A binder for this site on a DUF892 family protein from Halobacteria faced a problem of mixed chemistry. The target's helices presented leucine, alanine and aromatic side chains close to asparagines, threonines and charged groups. Covering nonpolar surface is generally favorable, but a polar group that loses its water needs a new partner.

Target sequence: MSDHQTEVRDFRDLFVAELEGVYDMELKLVDALEEMSGAATNDNLSKGFAIHRTETETQVEHVEAAFDALGREPTRRDNRIVDGLLAERERFDAGVSDDAVLNTYYLTAAIATERFEITSYEGLLVTAEQANLGADVTEPLERNLEQEAKTLRKLQALVEGTDGRTLWDRLPGSKRS

The starting design was a 74-residue, three-helix minibinder: SSEYMNAEEKRLVRNLEDFIARRKASGKPGDLDADELSALMSAVKSYRQENDASREFLARVHELKLNIFGLILQ

Backbone model:
Amino acid sequence: MSDHQTEVRDFRDLFVAELEGVYDMELKLVDALEEMSGAATNDNLSKGFAIHRTETETQVEHVEAAFDALGREPTRRDNRIVDGLLAERERFDAGVSDDAVLNTYYLTAAIATERFEITSYEGLLVTAEQANLGADVTEPLERNLEQEAKTLRKLQALVEGTDGRTLWDRLPGSKRS
Amino acid sequence: SSEYMNAEEKRLVRNLEDFIARRKASGKPGDLDADELSALMSAVKSYRQENDASREFLARVHELKLNIFGLILQ
């Protein structure tokens, strides 16, 4: 039987609720990466998803370490934003049969996912500061944040965002197309 | 546009292939990073802005980008 959702009365409660949401996110991403590894037709991409799944399992362990430092058992709080990301991927998996088109979608979806993960970890660190939580709680989360930032920077480099024109420069109203 | 790569296109492709090979050989590619990848992809982009790229080049670059995507995830 799951507990009631964490009641939020102060910054420590908020941190725990956010941490529970990040725990749920990481566990859902582990499952999604396993599915993507099995579905990918490009061998390097399939291997990449499988290895990234293992890295994500390490990130789960770091989240569990943060719970342990708080003296709490890890619990999940349903992460509706991750549910939306995963539901959208399932729609494209079902609706796109051309491998090149689908793999291009996966690249942009990976960037979106990395940005949400980074935002989530940054939010945890802000709330941890407000709650005066120690390094034994925050250090494993900082490690996850650093890893995700490195991955995002590499994905952005692959999308050709470095000539002074980022992906965002191509939105309506940008000077170049 | 041409069907087959010219010498300049072959050089750009070889640079991407070499990047991939160094990452695979190392297992822990200490000198492969986002800055190097960015420079390689910038060179490809600049070439395409100034030239009518061959069909072979575009197909090969697409394939190499998927391979690099997989390596980034590793």

No binding was measured, and every structure and outcome described here was predicted. In the starting model, the binder met the target mainly through helices 2 and 3. Each step was compared with the parent sequence, meaning the best design up to that point.

## Step 1: L37R

Following L37R, the binder was predicted to bind far less tightly. In the parent, L37 on helix 2 lay against target A157 and L158, whereas the variant could not be placed reliably on the target. A long, charged side chain probably suited this nonpolar patch poorly. L37 was retained.

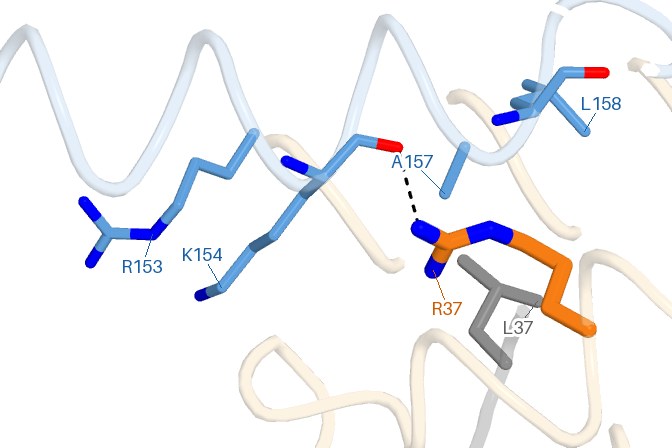
Binder change L37R, with the old side chain in gray, the new one in orange, and target R153, K154, A157 and L158 in blue. Throughout, dashed lines are the polar contacts of just the one model drawn; only those that persist from model to model count as bonds in the text.

## Step 2: L37F

The modelled interaction between the target and the L37F variant suffered badly, and the parent stood. No dependable arrangement of the complex emerged. Since phenylalanine is also nonpolar, the patch at target A157 and L158 appeared to require leucine's size and shape as well as its hydrophobicity.

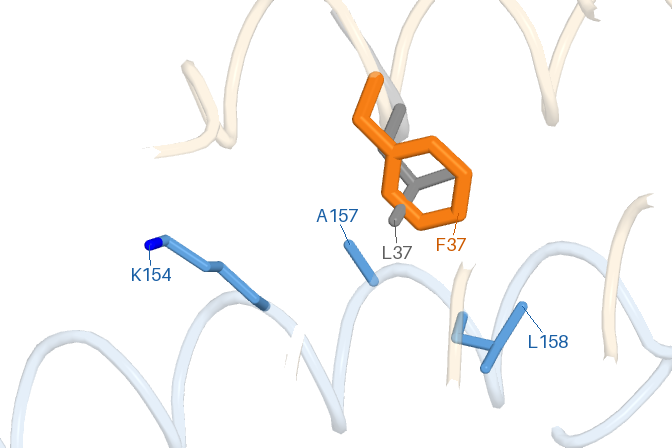
Binder change L37F beside target K154, A157 and L158.

## Step 3: I72W

Compared with the parent sequence, I72W produced far looser predicted binding and was discarded. I72 on helix 3 had nestled among target K154, L155 and L158. With tryptophan the binder's placement became uncertain, perhaps because the indole ring was too large for that space.

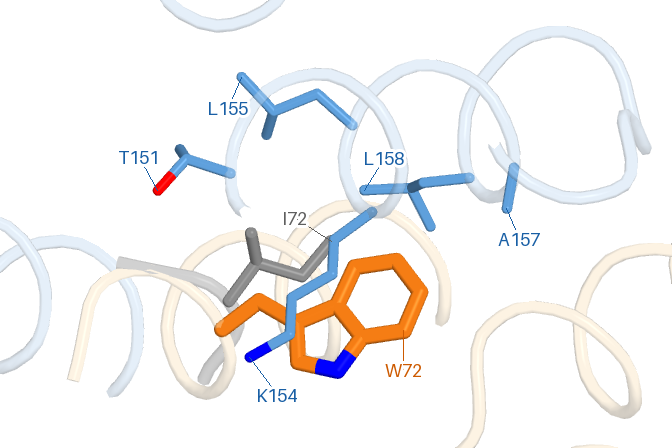
Binder change I72W among target T151, K154, L155, A157 and L158.

## Step 4: L37F+L73H

For predicted binding, L37F+L73H was strongly detrimental, and neither change was kept. L73 on helix 3 had touched target G48, F49 and H52, with a backbone hydrogen bond to H52. The variant gave no trustworthy complex, but neither had L37F alone, so the histidine's effect could not be judged.

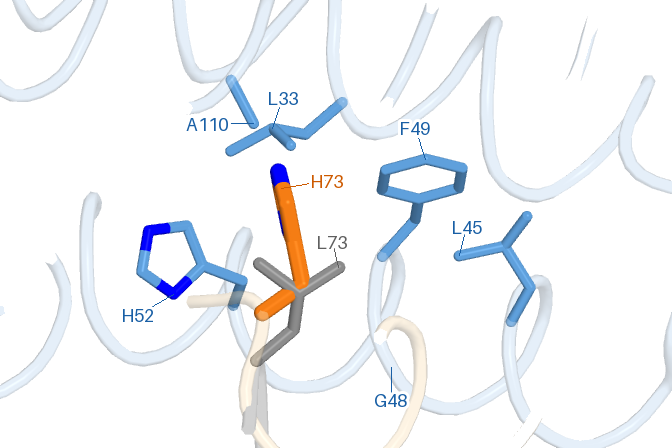
Binder change L73H, with the variant overlaid on the parent's pose, near target L45, G48, F49 and H52.

## Step 5: L66V

After L66V, the binder was expected to bind more tightly, and this variant became the parent sequence. L66 on helix 3 had contacted target N103, while valine touched both N42 and N103. Binder H62 and Q74 gained hydrogen bonds to the backbones of target A100 and N44, respectively. In exchange, binder N67 lost its packing against target N44, and binder L73 its backbone bond to target H52. The shorter side chain may have let the helix settle differently.

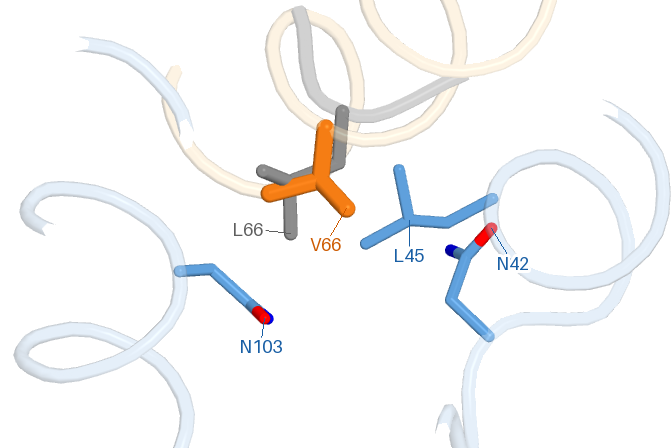
Binder change L66V beside target N42, L45 and N103.

## Step 6: L32A+V66L

With L32A+V66L, the computed interaction suffered greatly, and the pair was dropped. Binder loop residue L32 had rested on target K154, and V66 on target N42 and N103, but the variant had no reliable placement. Because V66L merely restored the starting residue, trimming L32 plausibly added to the loss, although that change was never made alone in this parent.

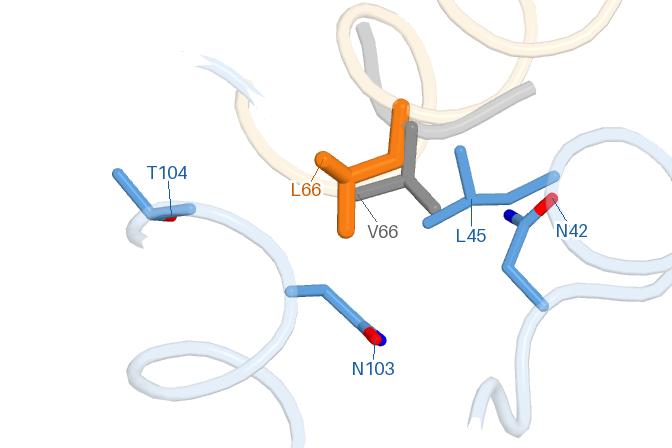
Binder change V66L near target N42, L45, N103 and T104.

## Step 7: L73H

Relative to the parent sequence, L73H gave looser predicted binding, so leucine stayed. Leucine had covered target G48, F49 and H52, while histidine lay against I51, H52 and T151 and hydrogen-bonded to E55. Binder I72 also lost contact with target L158. The new polar bond apparently did not repay the lost nonpolar packing.

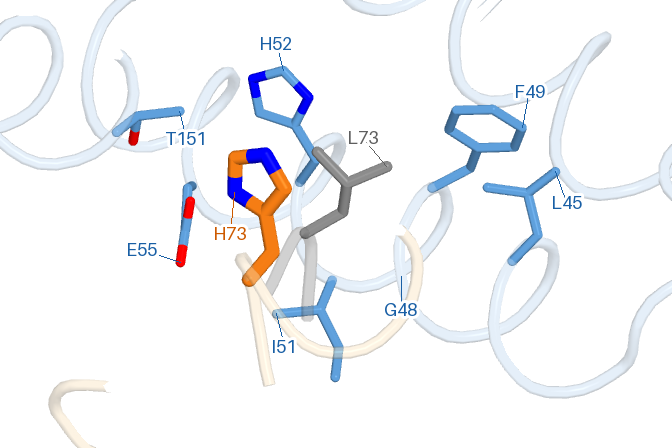
Binder change L73H among target G48, F49, I51, H52, E55 and T151.

## Step 8: S38G

For modelled binding, S38G was beneficial, and it joined L66V in the parent sequence. Serine on helix 2 had touched target A157, whereas glycine formed a backbone-to-backbone hydrogen bond with T162 in a target loop. Glycine usually costs helix stability, but here removing the side chain probably let the two main chains approach.

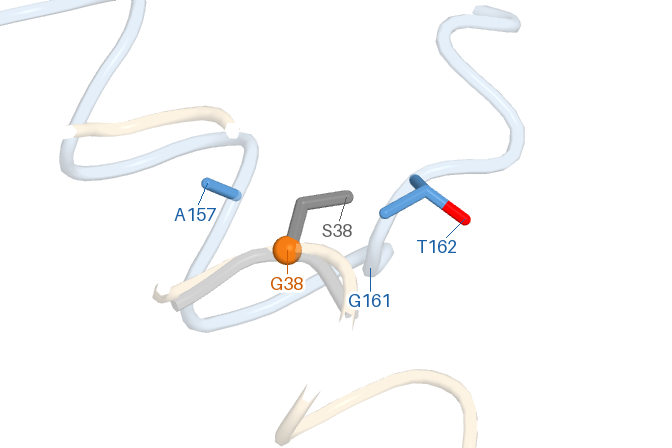
Binder change S38G near target A157, G161 and T162.

## Step 9: A34E

Following A34E, the binder was predicted to bind about as tightly as the parent, which remained in place. Alanine on helix 2 had contacted target R153 and K154. Glutamate kept the K154 contact and formed a salt bridge with R153. Target T162 gained hydrogen bonds with the backbones of binder G38 and A39 but lost one with binder S42. These exchanges may have cancelled, and exposed salt bridges often add little because water competes for both charges.

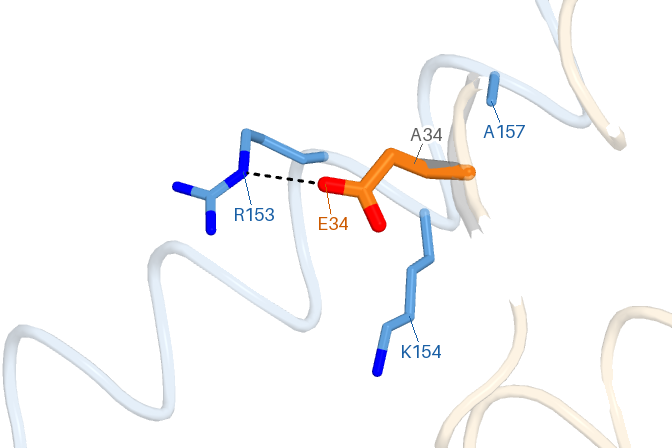
Binder change A34E beside target R153, K154 and A157.

## Step 10: I72Q

The predicted interaction with the I72Q variant suffered severely, and isoleucine was kept. Glutamine reached the same target residues, K154, L155 and L158, and even added hydrogen bonds to K154. The likely cost was burying a polar amide against two leucines. Together with I72W, this suggested a need for a nonpolar side chain of moderate size.

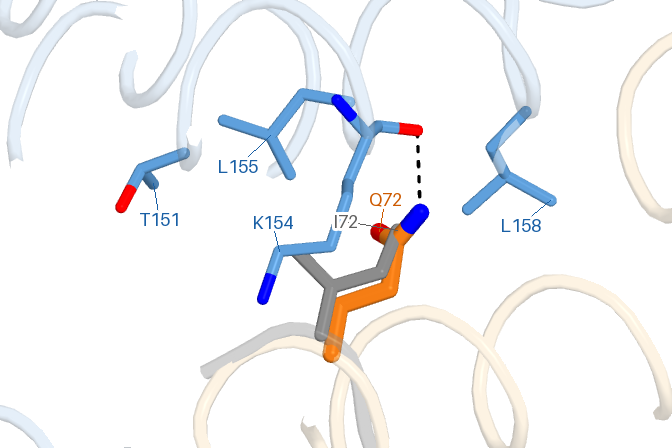
Binder change I72Q among target T151, K154, L155 and L158.

## Step 11: H62L

Against the parent sequence, H62L produced looser computed binding and was set aside. H62 on helix 3 had hydrogen-bonded to target T104 and the backbone of A100. Leucine still touched A100 but could make neither bond, which probably explained the decline. Binder S42 also lost its bond to the backbone of target T162.

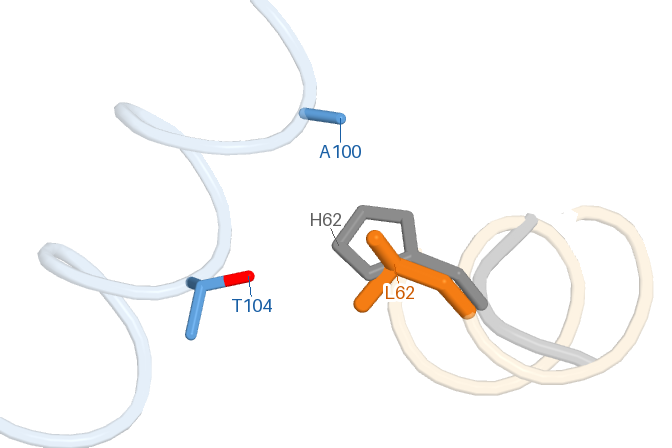
Binder change H62L beside target A100 and T104.

## Step 12: N67I

N67I was detrimental to predicted binding and was not carried forward. Asparagine on helix 3 had hydrogen-bonded to target N42 and N44, while isoleucine only leaned on N44. Binder L73 regained its backbone bond to target H52, but binder H62 lost both its hydrogen bonds and S42 lost one to target T162. The target's two amides seemed to need a polar partner.

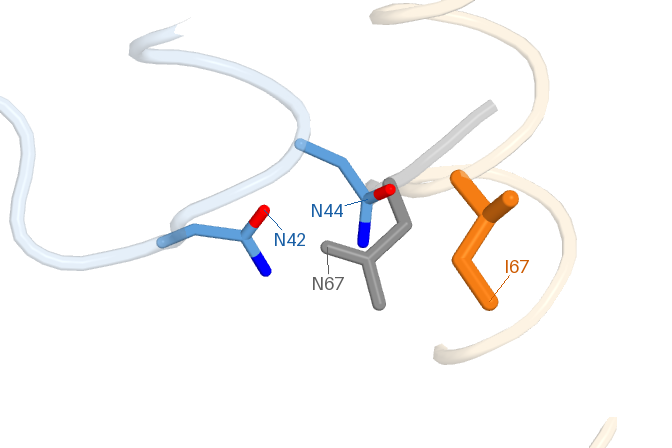
Binder change N67I beside target N42 and N44.

## Step 13: G70H

With G70H, the binder was expected to bind much less tightly, so glycine remained. G70 on helix 3 had only grazed target N44, L45 and G48. Histidine packed against L45, and hydrogen bonds elsewhere shifted just as they had with N67I. Glycine's sparse contacts may have marked a close approach with little room for a side chain.

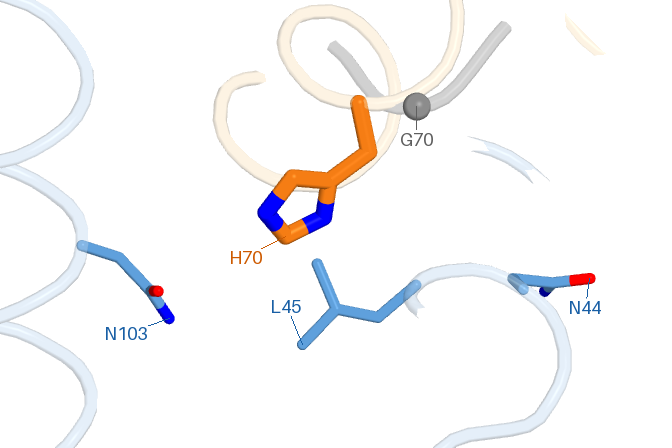
Binder change G70H near target N44, L45 and N103.

## Step 14: G38F+H62W

The modelled interaction suffered with G38F+H62W, and the parent was unchanged. F38 lay against target A157 and E160 without glycine's backbone bond to T162. W62 touched target A100, N103 and T104 without histidine's hydrogen bonds, and binder S42 lost a bond to target T162. Both changes traded polar bonds for bulk, and their effects could not be separated.

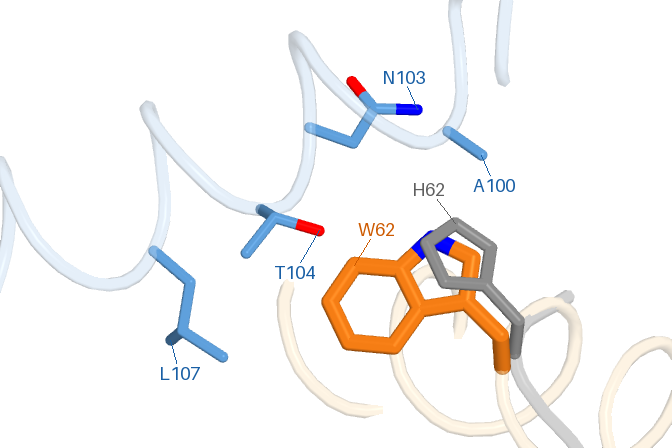
Binder change H62W among target A100, N103, T104 and L107.

## Step 15: K24I+K65M

Compared with the parent sequence, K24I+K65M produced tighter predicted binding, and both changes were adopted. Position 24 on helix 1 only brushed target N44 before and after, and position 65 on helix 3 stayed against target L158. Binder D35 gained a salt bridge with target R153, while binder S42 lost a bond to target T162. Uncharged methionine might suit a leucine neighbor better than lysine did, but the contacts offered no clear explanation, and neither change was tested alone.

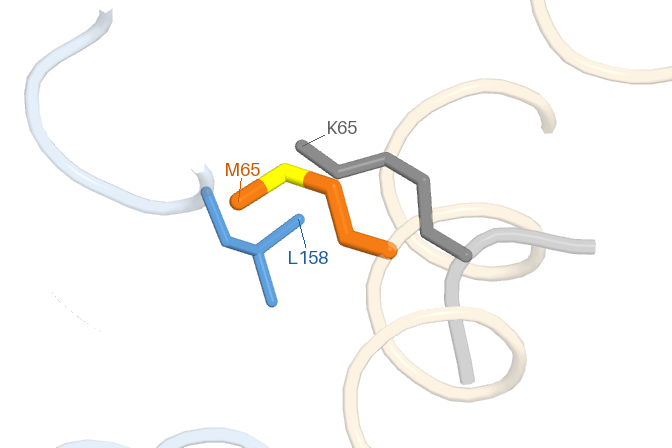
Binder change K65M beside target L158.

## The resulting design

The best design combined K24I+S38G+K65M+L66V. It gave a confidently modelled interface and was predicted to bind far better than the start.

Final sequence: SSEYMNAEEKRLVRNLEDFIARRIASGKPGDLDADELGALMSAVKSYRQENDASREFLARVHELMVNIFGLILQ

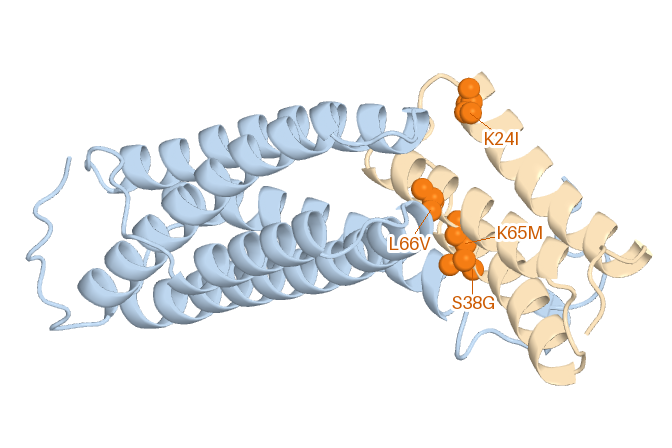
The final complex, with the target in pale blue, the binder in pale orange and the side chains that differ from the start as orange spheres.

The predictions favored a closely fitted nonpolar center. Binder L37 and I72 supplied medium-sized aliphatic side chains to the target helix bearing L158, and binder L73 covered target G48, F49 and H52. Binder M41, I68 and F69 also lay in this center but were never varied. The favored design had valine at 66, kept leucine at 32, and carried I24 and M65 as a pair.

Around that center, the predictions favored hydrogen-bonding side chains at binder H62 and N67, facing target A100 and T104 and target N42 and N44, respectively. They also favored glycine at binder positions 38 and 70, where the chains appeared to approach closely. They disfavored charged, polar or aromatic replacements at 37 and 72, histidine at 70 or 73, and nonpolar replacements at 62 and 67. An extra hydrogen bond or salt bridge did not by itself ensure tighter predicted binding.